# Fitting an antibody to a BRCT domain-containing protein

The surface this antibody covers is a mix of helices, short strands and loops, where lysines, arginines and glutamates lie beside nonpolar side chains. It belongs to a BRCT domain-containing protein from Candidatus Zambryskibacteria.

Target: MARSIIDWFADKENKKLFARLLKQIHILPVQSRASDRGALMGKSFVLTGTLEGMSREEAKEKIRELGGKVHESVSKNTDYVIYGRDPGEKFDKAKKLEVRILNEKEFSNMLG

Starting Fv: VH: DVHLQESGPGLVKPSQSLSLTCYVTGYSRIGNAEWTWIRQFPGNKLEWMGYIFLIGYTAYNPSLKNRISITRDTSKNQFFLKLNSVTAEDTASYYCAARLNLNGVRRTYWGQGTTLTVSS VL: QIVLTQSPAIMSASPGEKVTLTCSASSTSIDIPLYWYQQKPGSSPKLWIYSTSNLASGVPARFSGSGSGTSYSLTISSLEAEDGASYFCHQDSFSYSTFGGGTKLEIK

The two are predicted to dock like this:
């Protein structure tokens, strides 16, 4: 897989196609825009449980790219707890403190 | 302290749109709040209409999603409800509400409600 | 989507009686917090109990909440005249919110 991807990008015609594709993707904003970079500025997140469609590291990176912070424990100042399968004590603490909880799908939808 | 107040026309004709404004006082600059519209029908049934969150993300009751729009103006501490193509079944008391985190203390605030009648 | 069922729609009781109001959830795959609201005529609903069993600020100690899974209750250990109101159970998530149909508690 990684070798095939490297070989694909080495092809001159594929580089041209990819460049045109990147221009179309940029023109058709299917992904988050650069203007959204600070959309989570000042917001604190905690992750718990097992995510199905992304790794915890991937989720943390998405949050940080938008200006958010990720912490390892839930506090009264936590803005959101994102939970996956088999959430533990962090999930229970979030409910007790009335921190807004999001499942993985809801988190993905929030990001767009 | 924190106060929410709904304002709107009181009466709307069928097939028109209703528009309501929620005015917020006692709360500086929009922060982590979830802004919510809820209505209460004659007979006291409550129905959640929708939320508006950070970054302008909205979530709507599926029964309303083709007719409802919730928007906000953070510079004025106001948020808005628009409901299109109204019928007599939309006659209700309309509430705006929020959950606020004030320095780690979470509190729920509701407006006093405003009655809207749809009548030919 | 979760349906919250409260029955009966109207309940009557005398001061001093123990009263239990019930709320049944149609199903849930994970514990979404259950809330109770009190509403008196002419007023907006007020948060009364949060996260199943915790009293909101200013709620008298005669109130309690309990439950798990699909079965929840609000109990008043000794009814007082001021407790006459409509009581609604509520569950809410990031993507949707649901209220029960309510029980009107009338004081005899």
């Amino acid at each position: 897989m990684a070798r095939s991807i490297i070989d694909w990008f080495a092809d001159k015609e594929n580089k041209k196609l990819f460049a045109r594709l990147l221009k179309q993707i940029h023109i058709l904003p299917v992904q988050s825009r650069a203007s959204d970079r600070g959309a989570l500025m000042g917001k604190s997140f905690v992750l718990t449980g097992t995510l199905e469609g992304m790794s915890r590291e991937e989720a943390k990176e998405k949050i940080r790219e938008l200006g958010g912070k990720v912490h390892e424990s839930v506090s009264k100042n936590t803005d959101y707890v994102i939970y996956g399968r088999d959430p533990g004590e962090k999930f229970d603490k979030a409910k007790k403190l009335e921190v807004r909880i999001l499942n993985e799908k809801e988190f993905s939808n929030m990001l767009g | 302290d924190v106060h929410l107040q709904e304002s709107g026309p009181g009466l709307v004709k069928p097939s028109q749109s209703l528009s309501l404004t929620c005015y917020v006082t006692g709360y500086s600059r929009i922060g982590n709040a979830e802004w919510t519209w809820i209505r209460q029908f004659p007979g006291n049934k409550l129905e959640w209409m929708g939320y508006i969150f950070l970054i302008g993300y909205t979530a709507y009751n599926p029964s309303l999603k083709n007719r409802i729009s919730i928007t906000r103006d953070t510079s004025k501490n106001q948020f808005f409800l628009k409901l299109n193509s109204v019928t007599a079944e939309d006659t209700a008391s309309y509430y705006c509400a929020a959950r606020l985190n004030l320095n780690g203390v979470r509190r729920t605030y509701w407006g006093q409600g405003t009655t809207l009648t749809v009548s030919s | 989507q979760i349906v919250l069922t409260q029955s009966p729609a109207i309940m009557s009781a005398s001061p001093g009686e123990k009263v239990t109001l019930t709320c049944s959830a149609s199903s849930t795959s994970i514990d979404i917090p259950l809330y109770w609201y009190q509403q008196k005529p002419g007023s907006s609903p007020k948060l009364w109990i949060y996260s199943t069993s915790n009293l909101a600020s200013g709620v008298p100690a005669r109130f309690s909440g309990s439950g798990s899974g699909t079965s929840y209750s609000l109990t008043i250990s000794s009814l007082e005249a001021e407790d006459g109101a409509s009581y609604f159970c509520h569950q809410d998530s990031f993507s949707y919110s649901t209220f029960g149909g309510g029980t009107k508690l009338e004081i005899k």

Numbering is sequential along each chain. Antibody residues carry VH or VL, and all others are the target's. Every structure and effect on binding here is a computational prediction, not a measurement. Each step mutates the running best and is compared with it, and its mutations are dropped unless stated otherwise.

## CDR-L3 and the VH loops

Problem: What do VH N32Y and VL F94E do?

Solution: Predicted binding is far weaker. VH N32 hydrogen-bonds to K43, and VL F94 rests against R100, L102, E106 and M110. The variant cannot be placed reliably, perhaps because a carboxylate suits neither nonpolar neighbours nor E106.

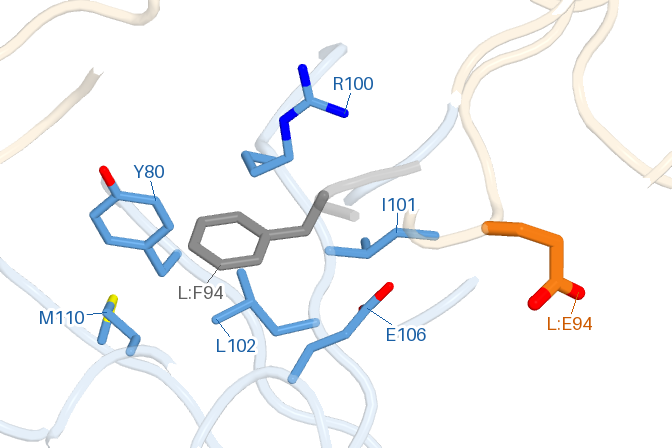
VL F94E is laid onto the earlier pose near L102, E106 and M110, with the old side chain gray, the new one orange and the target blue. In every panel, a dashed line is a polar contact in that particular model; only those that persist from model to model count as bonds in the text.

Problem: What about VH R106Y with VL I30L/S93T/F94S?

Solution: The predicted effect is strongly negative, with no dependable pose. Beforehand, VH R106 hydrogen-bonds to the backbone of K76, T78 and E98, which tyrosine is unlikely to match. VL I30 against F91, VL S93 at R100 and VL F94 change too, so blame is uncertain.

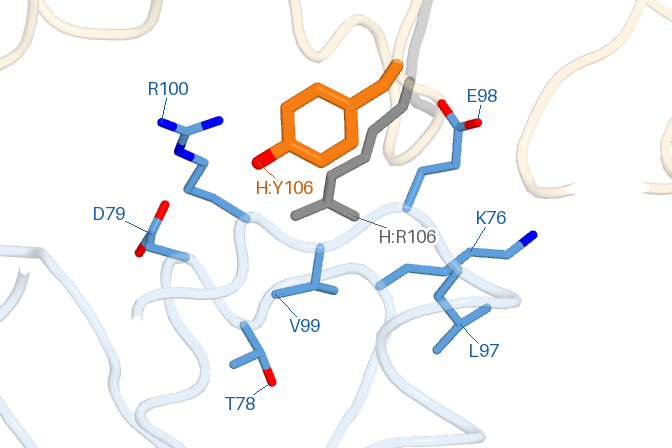
VH R106Y is shown with K76, T78 and E98.

Problem: How do VH L54W and VL D92S fare?

Solution: Predicted affinity increases, and both join the running best. In CDR-H2, tryptophan keeps leucine's contacts with K43 and Y80, reaches L40 and hydrogen-bonds to Y80. VL S92 replaces a salt bridge to R100 with a hydrogen bond. Fuller packing may explain the gain, though neither mutation is tested alone.

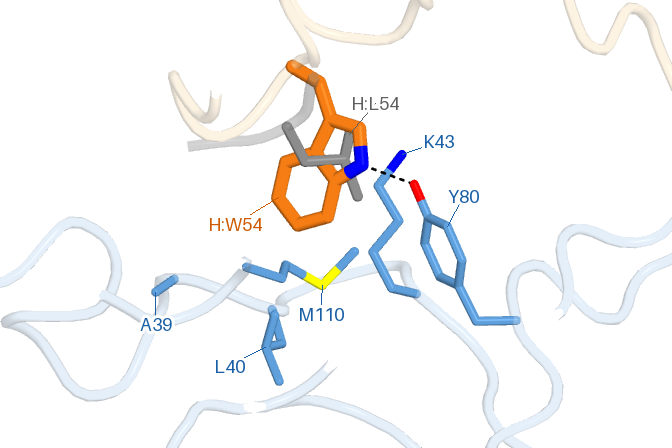
VH L54W is shown with L40, K43 and Y80.

## The aromatic contacts

Problem: What follows from VH Y57F and VL Y50L?

Solution: The modelled interface deteriorates sharply. VH F57 keeps N109 but loses M110. The framework residue VL 50 still touches E98, which gains a hydrogen bond from VL S51. Such small shifts hardly explain so large a drop.

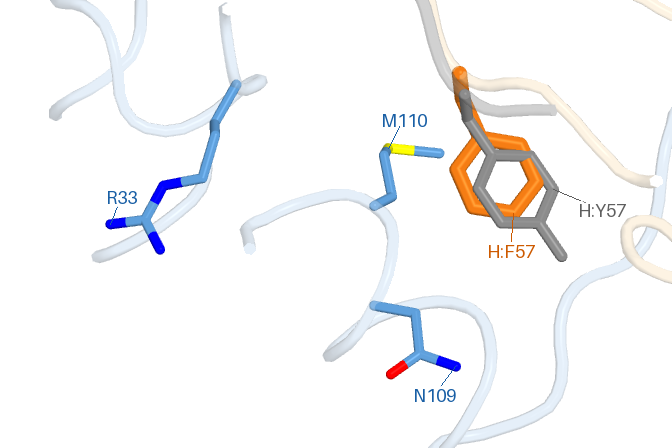
VH Y57F appears beside R33, N109 and M110.

Problem: Do VH Y51F and VL F94L make a difference?

Solution: They are predicted to destabilize the complex. VH 51 loses a glancing contact with R100. VL L94 retains L102, E106 and M110 but misses Y80, which the larger phenylalanine now reaches. Hydrogen bonds form to E106, while VL S93 loses its bond to R100.

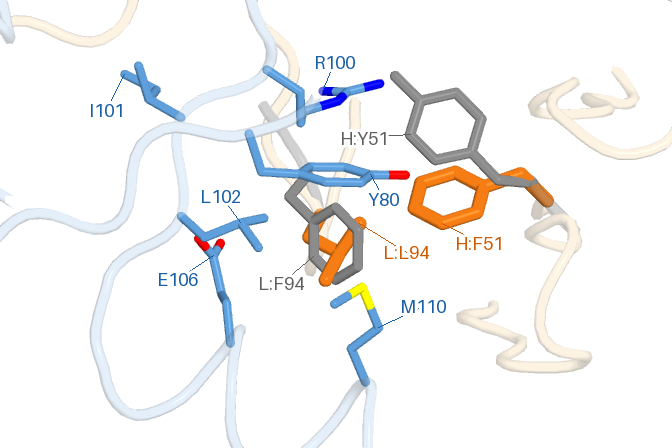
VL F94L and VH Y51F appear with Y80, R100 and E106.

Problem: What happens with VL I30R/Y50M?

Solution: Predicted affinity decreases. VL 30 keeps its backbone hydrogen bond to K95, methionine still meets E98, and VL S51 gains a bond to E98. The contacts leave the loss unexplained.

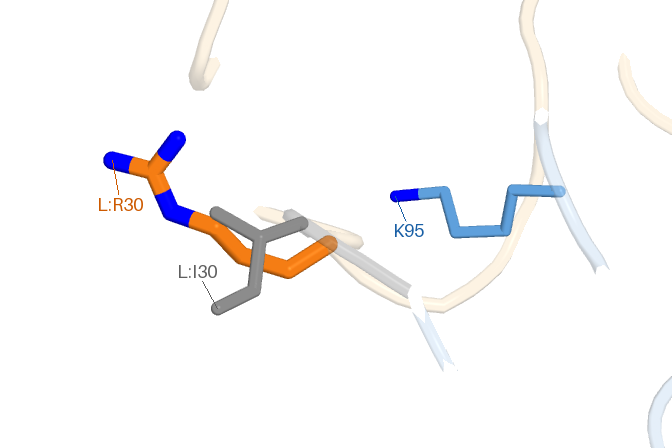
VL I30R is drawn with K95.

Problem: And VH G56D with VL Y50F?

Solution: The predicted effect is negative. Aspartate grazes R33 where glycine has no steady contact, and VL F50 stays against E98. The lost hydroxyl or glycine's lost flexibility could matter, but the contacts show no clear cause.

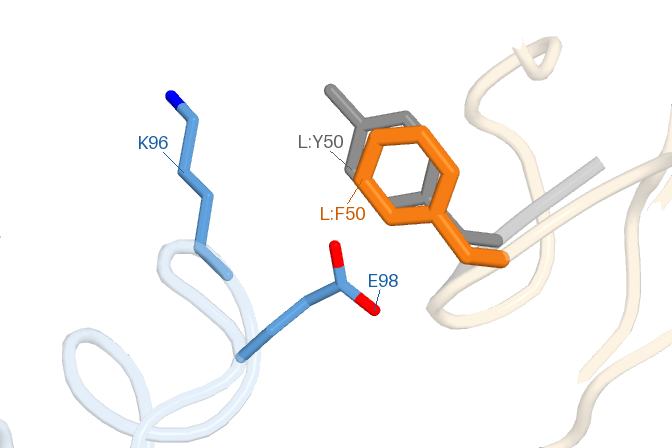
VL Y50F is drawn with K96 and E98.

## Around R100 and CDR-H3

Problem: Where do VH E34R and VL S93I lead?

Solution: Predicted affinity decreases steeply, and no reliable pose emerges. Both original residues hold R100, VH E34 by a salt bridge and VL S93 through its backbone. Reversing the charge probably turns attraction into repulsion, and isoleucine may crowd the loop.

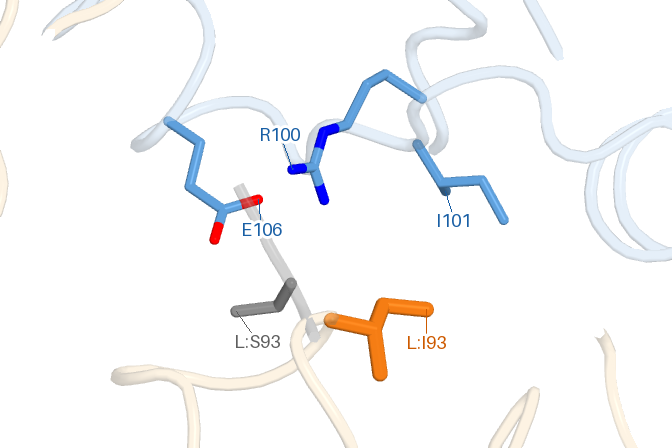
VL S93I is laid onto the earlier pose near R100, I101 and E106.

Problem: What do VH R106Y and VL F94S do as a pair?

Solution: They are predicted to destabilize the complex severely. The pose becomes uncertain even without the second step's other mutations. Arginine's bonds to the K76 and T78 backbone, phenylalanine's packing, or both seem to anchor it.

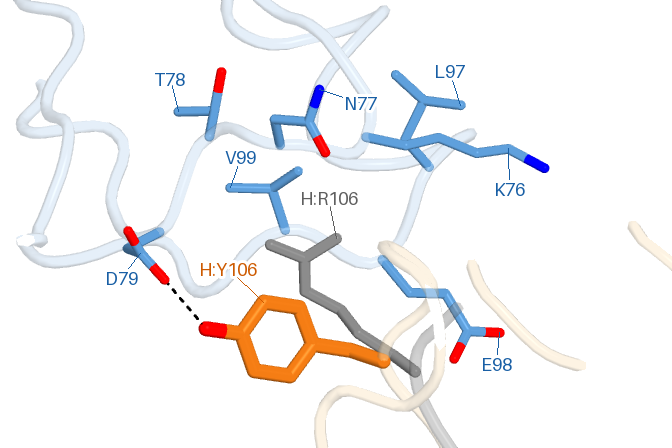
VH R106Y appears with K76, T78, E98 and V99.

Problem: How does the complex respond to VH N101R and VL I30E?

Solution: Predicted binding is weaker. VH N101 only brushes K76, whereas arginine bonds to the N77 backbone and forms a salt bridge with D79. VL E30 keeps the backbone bond to K95. Added contacts evidently need not mean a better design, and the cost is unclear.

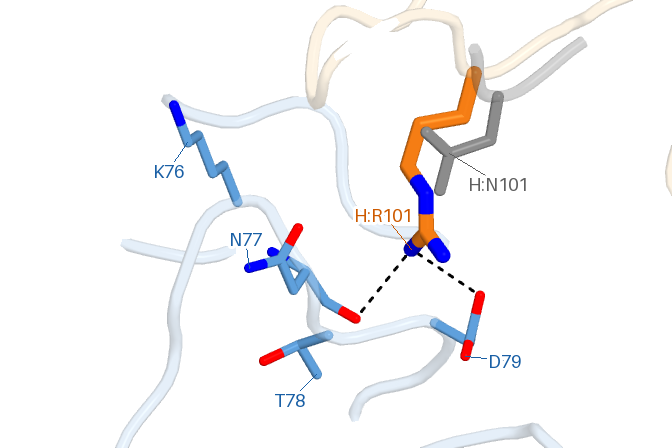
VH N101R is shown with K76, N77 and D79.

Problem: What comes of VH V105F and VL S93V?

Solution: The modelled interface deteriorates badly, leaving no trustworthy pose. VH V105 has no steady target contact, while the VL S93 backbone bonds to R100. Extra bulk could distort either loop.

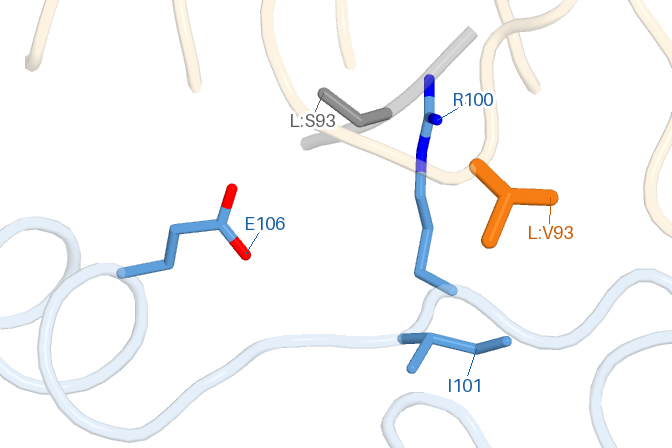
VL S93V is laid onto the earlier pose near R100 and E106.

Problem: What is the effect of VH N32S/Y51F/R99P/R106H?

Solution: Predicted binding is much weaker. Serine meets K43 more fully, but phenylalanine loses a faint contact with R100, proline cannot donate arginine's hydrogen bond to the E98 backbone, and histidine bonds to K76 and E98 but not T78. VH W54 also loses K43 and its bond to Y80, suggesting a wider rearrangement that new contacts elsewhere fail to offset.

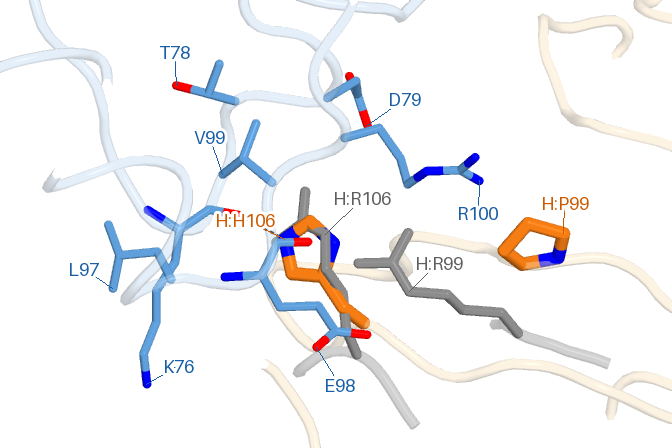
VH R99P/R106H is drawn with K76, T78, E98 and R100.

## CDR-H2 and the VL loops

Problem: How do VH F53N/W54F/T108K and VL P33F fare?

Solution: The modelled interface improves, and all four enter the running best. VL F33 extends proline's contact with K95 to E98 and I101, and its neighbours gain contacts too. VH F54 still covers L40, K43 and Y80 without tryptophan's hydrogen bond. VH 53 stays marginal and VH 108 has no steady contact, so broader CDR-L1 packing is a plausible but unproven cause.

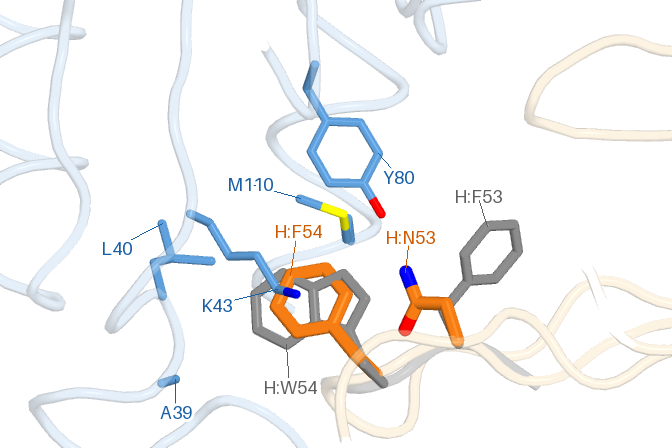
VH F53N/W54F is shown near L40, K43 and Y80, with the old binder laid onto the new pose.

Problem: What about VH F54L with VL F94I?

Solution: Predicted affinity decreases. VH L54 trades L40 and K43 for D79, although VH I55 picks up L40, and VL I94 loses M110. The smaller side chains probably fill these patches less well than rings do.

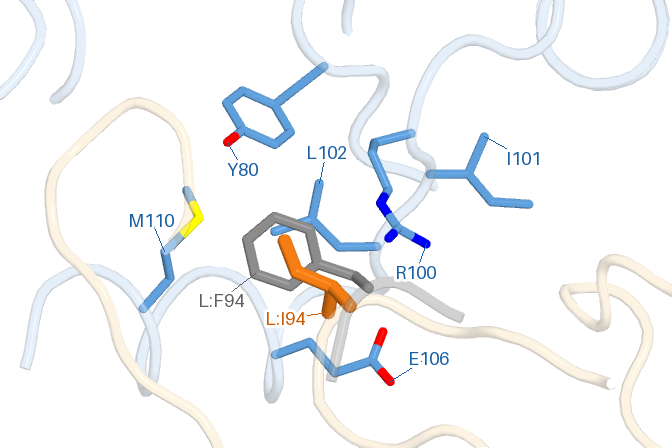
VL F94I appears with Y80, L102, E106 and M110.

Problem: What does VL I32S/S93G do?

Solution: It is predicted to stabilize the complex and is carried forward. Both positions keep their backbone hydrogen bonds, to K95 and R100 respectively. VL F33 shifts from I101 to V99, and VL S51 loses its bond to K95. Smaller side chains may let the loops settle, though the contacts do not establish this.

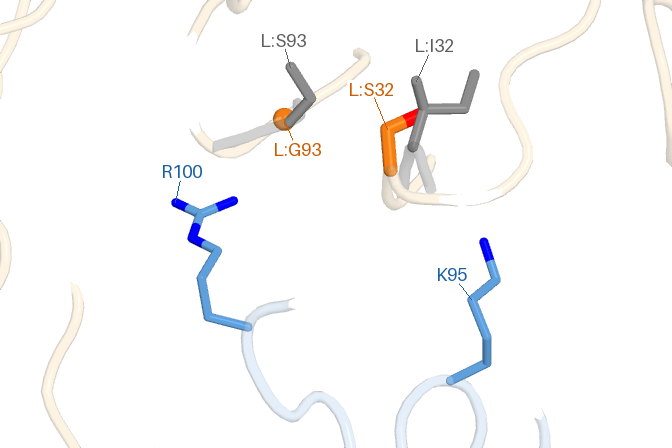
VL I32S/S93G is drawn with K95 and R100.

## The whole interface

The best design carries VH F53N/L54F/T108K and VL I32S/P33F/D92S/S93G. Its interface is confidently modelled, and its predicted binding is far stronger than at the start.

Final Fv: VH: DVHLQESGPGLVKPSQSLSLTCYVTGYSRIGNAEWTWIRQFPGNKLEWMGYINFIGYTAYNPSLKNRISITRDTSKNQFFLKLNSVTAEDTASYYCAARLNLNGVRRKYWGQGTTLTVSS VL: QIVLTQSPAIMSASPGEKVTLTCSASSTSIDSFLYWYQQKPGSSPKLWIYSTSNLASGVPARFSGSGSGTSYSLTISSLEAEDGASYFCHQSGFSYSTFGGGTKLEIK

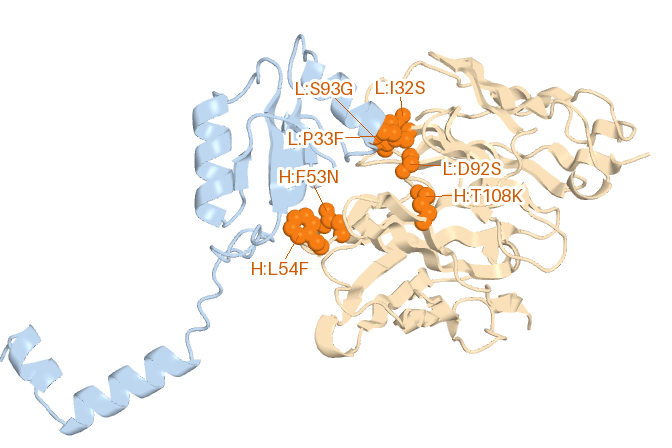
The final complex shows the target in pale blue, the binder in pale orange and the mutated side chains as orange spheres.

Every step combines mutations, so preferences at single positions are inferences. The predictions favor aromatic rings at VH 54 against L40, K43 and Y80, at VL 94 against Y80, L102 and M110, and at VL 33 against K95 and E98. They also favor keeping VH Y57 and VL Y50.

Among polar contacts, they favor glutamate at VH 34 opposite R100 and arginine at VH 106 to donate hydrogen bonds to the target backbone. Small residues suit VL 32 and VL 93, which bond through their own backbones.

The predictions argue against shrinking or charging VL F94, replacing VH R106, making VH 34 positive, or putting a β-branched side chain at VL 93.